# Fitting a minibinder to a LytTR-type protein

How do you cover a surface that mixes grease with charge? On this target, an HTH LytTR-type domain-containing protein from an unclassified *Variovorax*, hydrophobic side chains share the site with arginine, lysine and acidic groups. Burying the former is generally favorable, while taking water from the latter costs energy.

Our binder has 71 residues, and each variant is built on and compared with the best design so far, the template. All structures and binding outcomes here come from computation rather than experiment.

Target sequence: MQSRSPLYLLERSDVGVVQLDRDLRVIAMNSFARRVLPVEDKEPFEKMVLSFHPERSQPKVKFLLDQAECPVSNPPPMTMIINIPERVLLIKVAKLSDLRGDTASYTLIFYDITELVAGEEPAVQKPQAKRQLQKIPTVSQNRIVLVDIEAVTYIRAEGHYTWVSTAQGSSFCNLNISDLAERLDGVSFLRIHRSYLANLDYAEQILRDDGKVSLKLRGEATPLPVARTSVPRLLEQLGIAEIEALRG

Starting binder: HPYVGLNMEDMKEILEELAEILRKVIKENGGEISEEDFLFLFEVFFTVLSWFADDYDKEELKEFFREKVNQ

Here is the predicted structure of the unmutated complex.
């Protein structure tokens, strides 16, 4: 199946716009935003974001507000996953200032990239199933690059964010490793360590050294650490019987 | 090339298609758009396009979009 470019979705006007006052209450929104977001006019912005993921939403709200206050022009958008229905959004908040330089209002702009990055719906309609990703939205040179999961060798956690490794190098992703694991973990990807999600299609060799297990990936110079508790699942998914290869 | 971003020609093609849609909406609503509404719509579409673009001239894109909206 041929993947669609971002140009196609811009043609379909999958752009949401929400105007907020200085207290982050909704002043207005376009009709796409009304269909996607369960927000009434004059409701607080925090309520809109928190209704999807209350505990996980507050750091992202703070980050969007901090970006809007940042003097660096045109920062890249944040990627967010929302759950009613599940969507993958690129989001940016822009600030409008009054004549005194104080914040007068905010404009939230979002672009729904769900169909650009998601795989097909599950064959069985299970309400709790997470839609799998076929592409990962990354940041390169201040622009968004959608990276095919087949090109990804592994993903490394860094704080609340991740780095996505390919043959071309590593790219920043502002989704956390748990969110990516939920939508990539399966026959090809496995969370082998709290900080690493490995693409097992690139698995080359399991290394054992002084009780430590590492996974060597094709095209990667440095083996990745494997948490002890992850070793049985790693061997199972690779189809390897748990036999010690101590003679090598 | 999968990692090549939008260039000026790509952005103009998208803006032209958006302008066609906007022209139809304008005709349905009395045949005029205020300068304020035009600039707002351009700013929104430009912002999203710039997320995927390597290099661009914003003022050139704005005037191109204005020309196509006013056809």
């Amino acid at each position: 199946m041929q993947s669609r470019s971002p140009l196609y979705l811009l043609e379909r006007s999958d752009v949401g716009v929400v105007q907020l006052d200085r207290d982050l209450r909704v002043i207005a929104m376009n009709s796409f935003a009304r269909r996607v977001l369960p927000v009434e006019d004059k409701e607080p912005f925090e309520k809109m974001v928190l209704s999807f993921h209350p505990e996980r939403s507050q750091p992202k709200v703070k980050f969007l507000l901090d970006q809007a206050e940042c003097p660096v022009s045109n920062p890249p958008p944040m990627t967010m996953i929302i759950n009613i229905p599940e969507r993958v959004l690129l989001i940016k908040v822009a600030k409008l200032s009054d004549l005194r330089g104080d914040t007068a209002s905010y404009t939230l702009i979002f672009y729904d990239i769900t169909e650009l990055v998601a795989g097909e719906e599950p064959a069985v309609q299970k309400p709790q199933a997470k839609r799998q990703l076929q592409k990962i939205p990354t940041v390169s040179q201040n622009r968004i690059v959608l990276v095919d999961i087949e090109a990804v060798t592994y993903i490394r956690a860094e704080g609340h964010y991740t780095w996505v490794s390919t043959a071309q190098g590593s790219s920043f992703c502002n989704l956390n490793i748990s969110d990516l694991a939920e939508r990539l973990d399966g026959v090809s990807f496995l969370r082998i360590h709290r900080s690493y999600l490995a693409n097992l299609d690139y698995a080359e060799q399991i290394l054992r050294d002084d009780g430590k297990v590492s996974l060597k990936l094709r095209g990667e110079a440095t083996p990745l650490p494997v948490a002890r508790t992850s070793v049985p699942r790693l061997l199972e998914q690779l189809g390897i019987a748990e036999i010690e290869a101590l003679r090598g | 090339h999968p990692y090549v971003g939008l260039n000026m020609e790509d952005m103009k093609e998208i803006l032209e298609e958006l302008a066609e849609i906007l022209r139809k909406v304008i005709k349905e609503n009395g045949g005029e758009i205020s300068e304020e509404d035009f600039l707002f719509l351009f700013e929104v579409f430009f912002t999203v396009l710039s997320w995927f673009a390597d290099d661009y001239d914003k003022e050139e894109l704005k005037e191109f979009f204005r020309e196509k909206v006013n056809q």

## The second helix and nearby loops

Predicted binding after V48L+W51M is far worse than the template's. In the binder's second helix, Leu48 trades the target's Tyr111 for Ile109, while Met51 loses tryptophan's contacts with both, and the binder shifts. Losing the broad ring may be costly, but the mutations' effects cannot be separated.

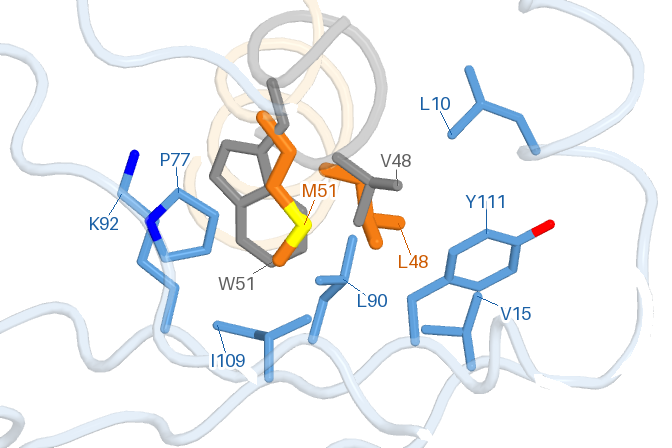
V48L+W51M near target Val15, Leu90, Ile109 and Tyr111, with old side chains gray, new ones orange and target residues blue. These views use one predicted model apiece and draw its polar contacts as dashes; the text counts only contacts that most of the models share.

With G5Y, in the binder's N-terminal loop, computed affinity roughly matches the template's. Glycine only grazes the target's Arg143, whereas tyrosine lies against it and Val145. The binder also moves, parting its Glu17 from target Glu11, and the added bulk brings no net benefit.

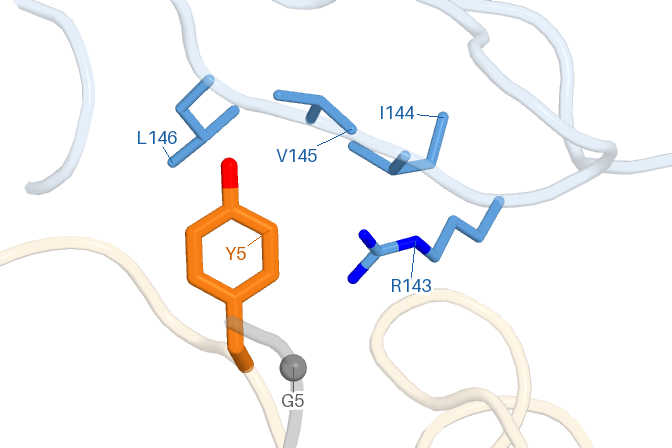
G5Y beside target Arg143, Ile144, Val145 and Leu146.

A53D pushes predicted binding downward. Just past the second helix, alanine's faint touch on target Arg143 gives way to a backbone hydrogen bond with target Asn74. The binder repositions and packing changes elsewhere, which may outweigh the new bond.

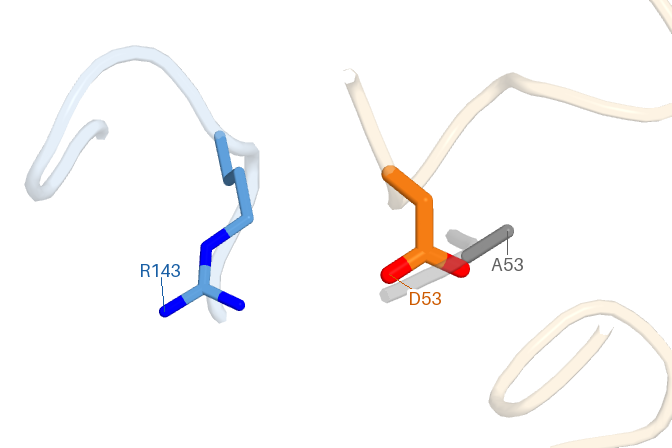
A53D beside target Arg143.

Modelled binding after F52N is much weaker than the template's. Phenylalanine ends the second helix nestled against the target's Leu90, Tyr111 and Ile144. With asparagine, no reliable complex emerges, probably because a small polar amide cannot cover this hydrophobic patch.

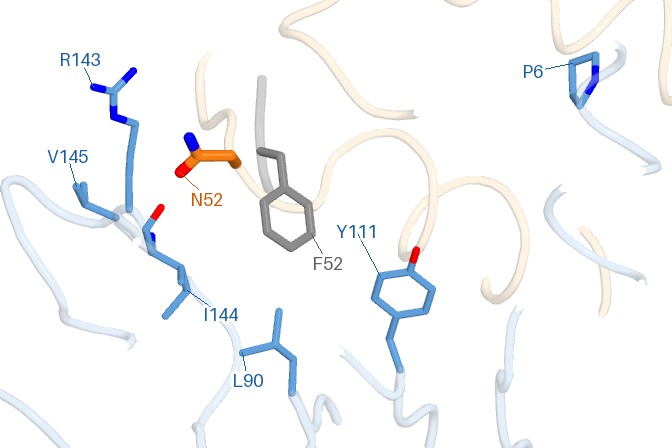
F52N among target Leu90, Tyr111 and Ile144.

For W51K, expected affinity falls sharply. Tryptophan spans the target's Pro77, Leu90, Lys92, Ile109 and Tyr111, while the lysine variant cannot be placed with any certainty. A positive charge seems poorly suited to a largely greasy site that already holds a lysine.

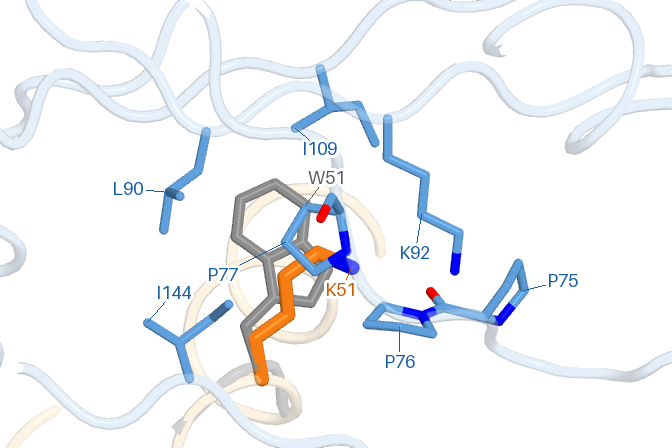
W51K superimposed on the template's pose, with target Pro77, Leu90, Lys92 and Ile109.

## Along the first helix

E17D moves predicted binding essentially nowhere. The binder's Glu17 touches the like-charged Glu11 of the target, and the shorter aspartate has no lasting partner. Reduced repulsion may offset lost packing, or the position may simply matter little.

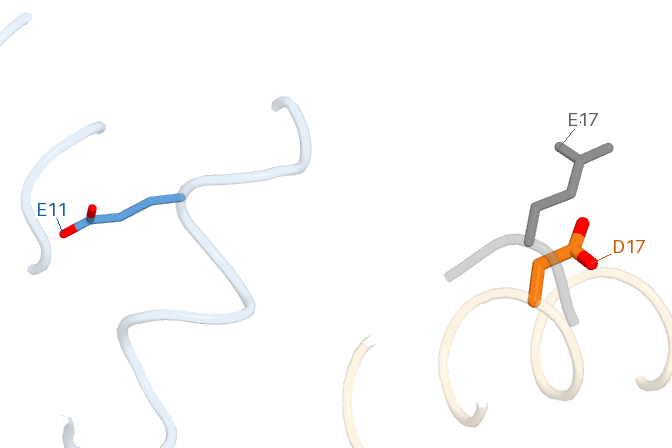
E17D opposite target Glu11.

Binding after L18Y is predicted to be better, and this variant becomes the template. Leucine scarcely reaches target Leu10, while tyrosine rests on target Val15. The binder resettles, bringing its Ile21 against target Arg12 and its Leu22 and Val25 against target Leu9, and drawing its Glu17 away from target Glu11. The gain may owe as much to this new seating as to the ring itself.

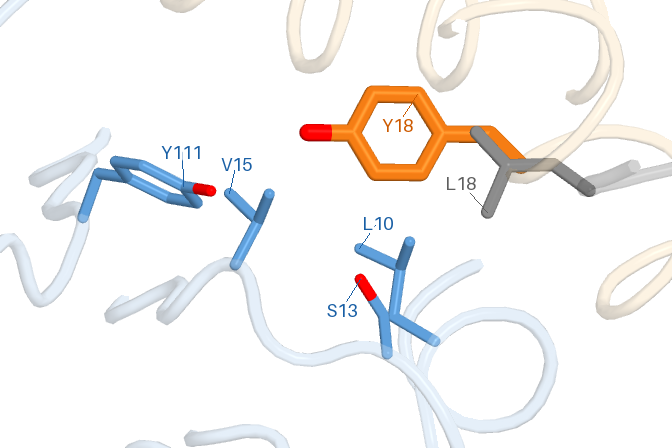
L18Y near target Leu10, Ser13, Val15 and Tyr111.

## The polar rim

With S50L+A53E, computed affinity drops far below the template's. Ser50, on the binder's second helix, hydrogen-bonds to target Asn74, and binder Ala53 brushes target Arg143. The variant has no dependable bound arrangement. Leucine's side chain cannot make serine's bond, though the added glutamate could also be responsible.

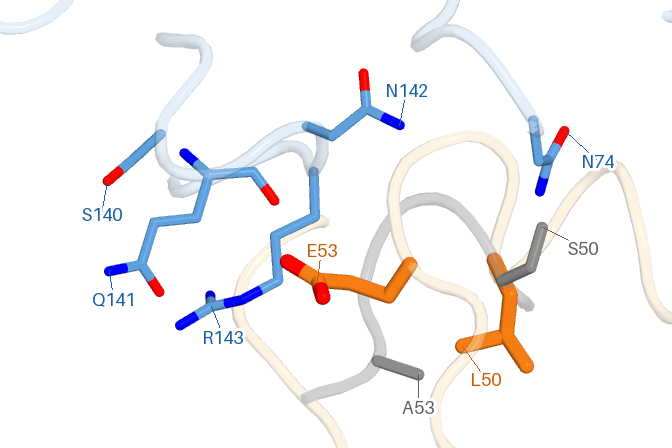
S50L+A53E superimposed on the template's pose, near target Asn74, Asn142 and Arg143.

V48L+S50M sends predicted binding steeply downward. It enlarges the valine that fits against target Val15 and Tyr111 and removes the hydroxyl that bonds to target Asn74, leaving the binder's placement uncertain. Crowding and a lost hydrogen bond are both plausible, but neither mutation is tested alone.

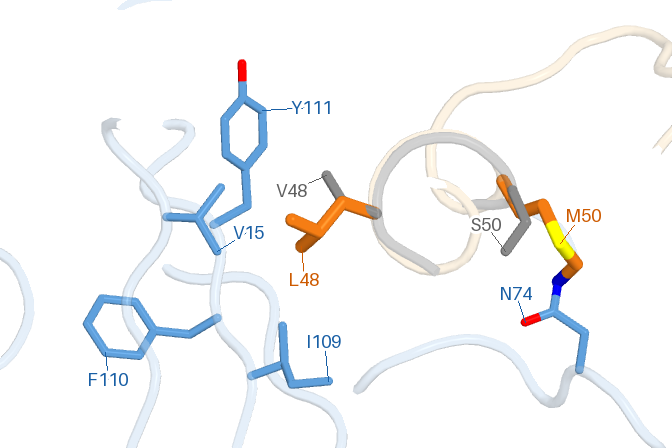
V48L+S50M with target Val15, Asn74, Ile109 and Tyr111.

Modelled binding after K24E is better than the template's, so the mutation is carried forward. Lysine on the first helix hardly meets the target's Arg12, whereas glutamate forms a salt bridge with it. Pairing opposite charges likely explains the gain, even though binder Tyr18 slips off target Val15.

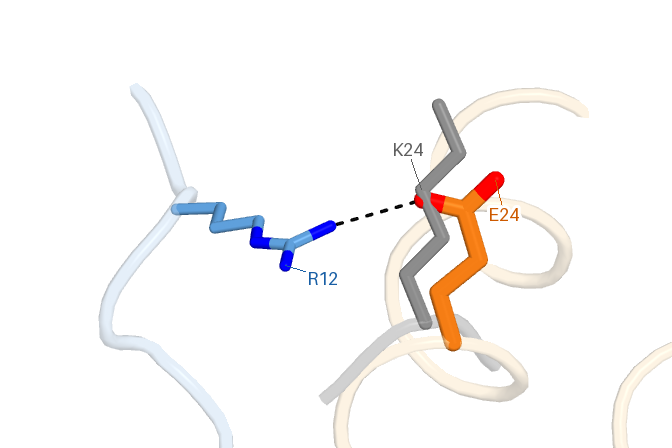
K24E opposite target Arg12.

## Across the target's strands and adjoining helix

For W51F, predicted affinity decreases. Phenylalanine keeps tryptophan's contacts with target Pro77, Leu90 and Lys92 and the backbone hydrogen bond to Ile144, but touches Tyr111 instead of Ile109. The binder's first helix also loses contacts, including the hydrogen bond from its Tyr18 to target Asp14. The smaller ring appears to be only a partial substitute.

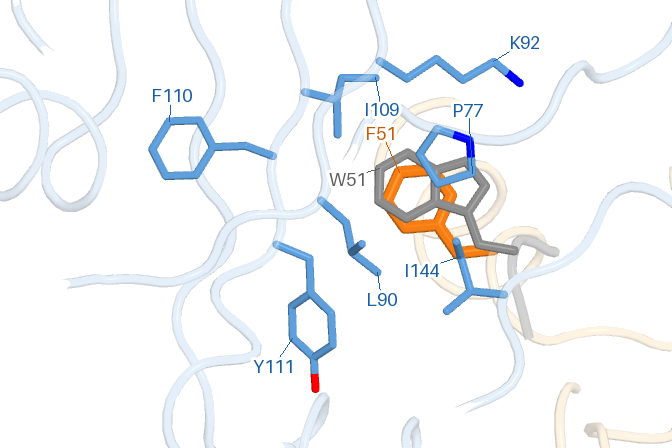
W51F among target Pro77, Leu90, Lys92, Ile109 and Tyr111.

Y3L leaves computed binding basically where it is. Tyrosine in the binder's N-terminal loop leans on target Leu146, and leucine finds no consistent contact. That particular interaction seems dispensable.

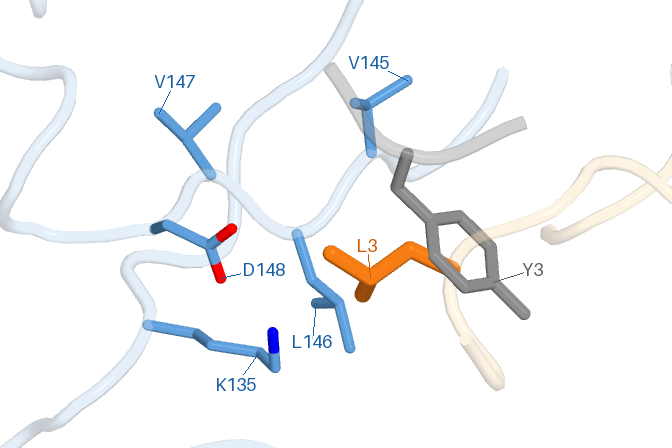
Y3L near target Val145, Leu146 and Asp148.

Expected binding after D37F+F52L is far worse than the template's. On the second helix, Asp37 forms a salt bridge with target Arg100, and Phe52 covers target Leu90, Tyr111 and Ile144. With both replaced, no convincing complex appears. Either loss could matter, although F52N already suggests that position 52 is sensitive.

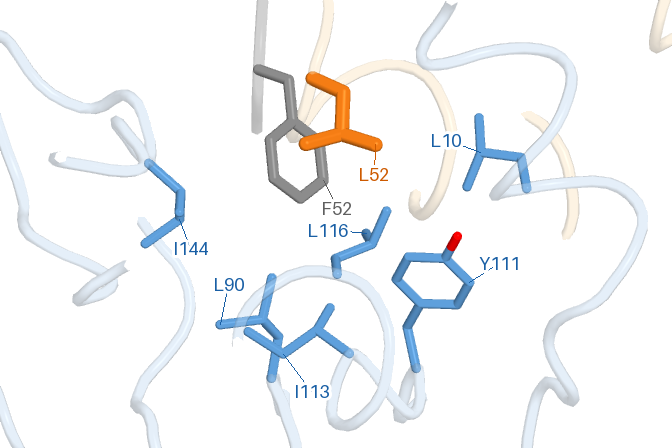
F52L among target Leu90, Tyr111, Ile113 and Ile144.

With P2L+L41V, predicted affinity increases, and the pair joins the template. In the N-terminal loop, proline's contact with target Gln168 gives way to leucine's with target Tyr111. On the second helix, Val41 retains leucine's partners, target Leu9 and Leu10, which now also meet binder Asp37 and Val44, respectively. Binder Val4 picks up target Leu146. The smaller residue at 41 may let the helix sit closer, but credit belongs to the pair.

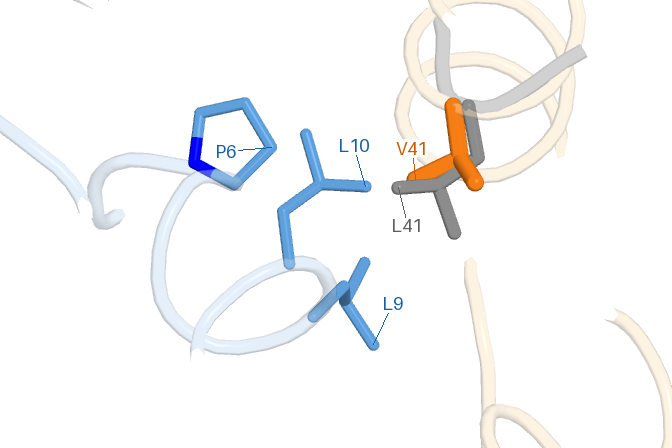
L41V beside target Pro6, Leu9 and Leu10.

T47Y pushes modelled binding downward. Threonine on the second helix touches target Ile109, and tyrosine extends that contact to target Ala94 and Leu96. Binder Tyr3 also gains target Leu116, so the contacts alone do not explain the decline.

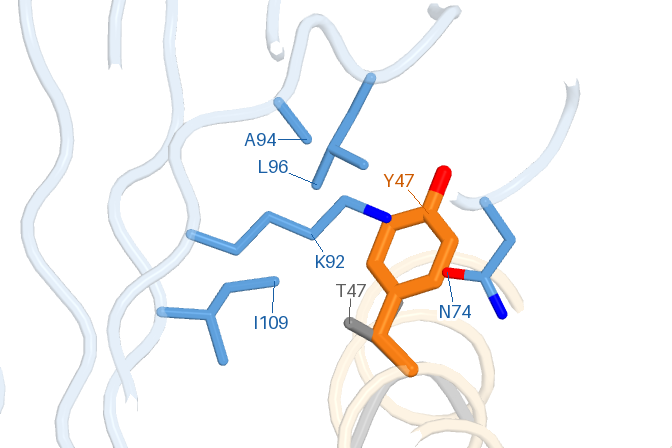
T47Y near target Ala94, Leu96 and Ile109.

Predicted binding after W51Y is much worse than the template's. Tyrosine preserves most of tryptophan's contacts, but exchanges packing against target Ile109 for a hydrogen bond to its backbone and a contact with Tyr111. Meanwhile, binder Leu2, Val4 and Phe40 lose target Tyr111, Leu146 and Thr107, respectively. Accommodating the hydroxyl may disturb the wider fit, which could explain why tyrosine costs more than phenylalanine, although their templates differ.

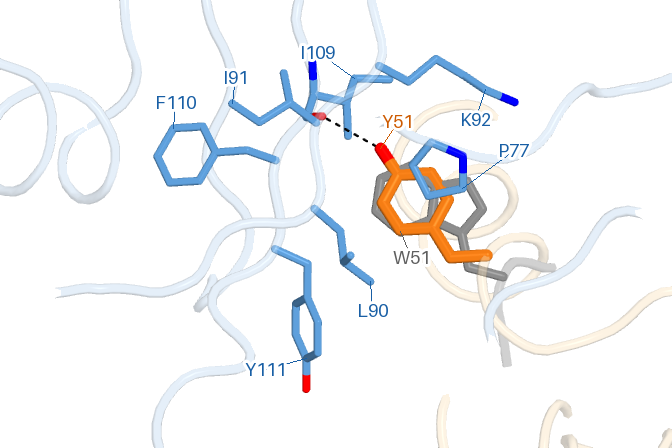
W51Y among target Pro77, Leu90, Lys92, Ile109 and Tyr111.

## The whole interface

The best design carries P2L+L18Y+K24E+L41V. Its interface is confidently modelled, and its predicted binding is far better than the starting binder's.

Final binder: HLYVGLNMEDMKEILEEYAEILREVIKENGGEISEEDFLFVFEVFFTVLSWFADDYDKEELKEFFREKVNQ

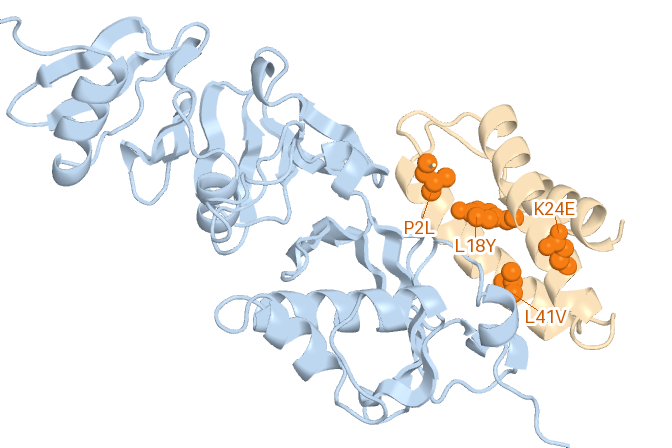
The final complex, with the target pale blue, the binder pale orange and the side chains of P2L+L18Y+K24E+L41V as orange spheres.

The predictions favor a hydrophobic second helix anchored by Trp51 and Phe52, which cover the target's strands around Leu90, Ile109 and Tyr111. Tryptophan outperforms lysine, phenylalanine and tyrosine at 51, and both variants lacking Phe52 fare very poorly. Nearby, the predictions support keeping the binder's compact Thr47 and Ala53. They also support Val48 and the hydrogen-bonding Ser50, though that evidence comes only from paired mutations.

Around this core, they favor tyrosine at binder position 18, glutamate at 24 facing target Arg12, and leucine at 2 together with valine at 41. Binder positions 3, 5 and 17 tolerate the substitutions tried. The changes to avoid, by these predictions, are shrinking the aromatic anchors, making them polar or charged, and adding bulk beside them, even when that creates new contacts.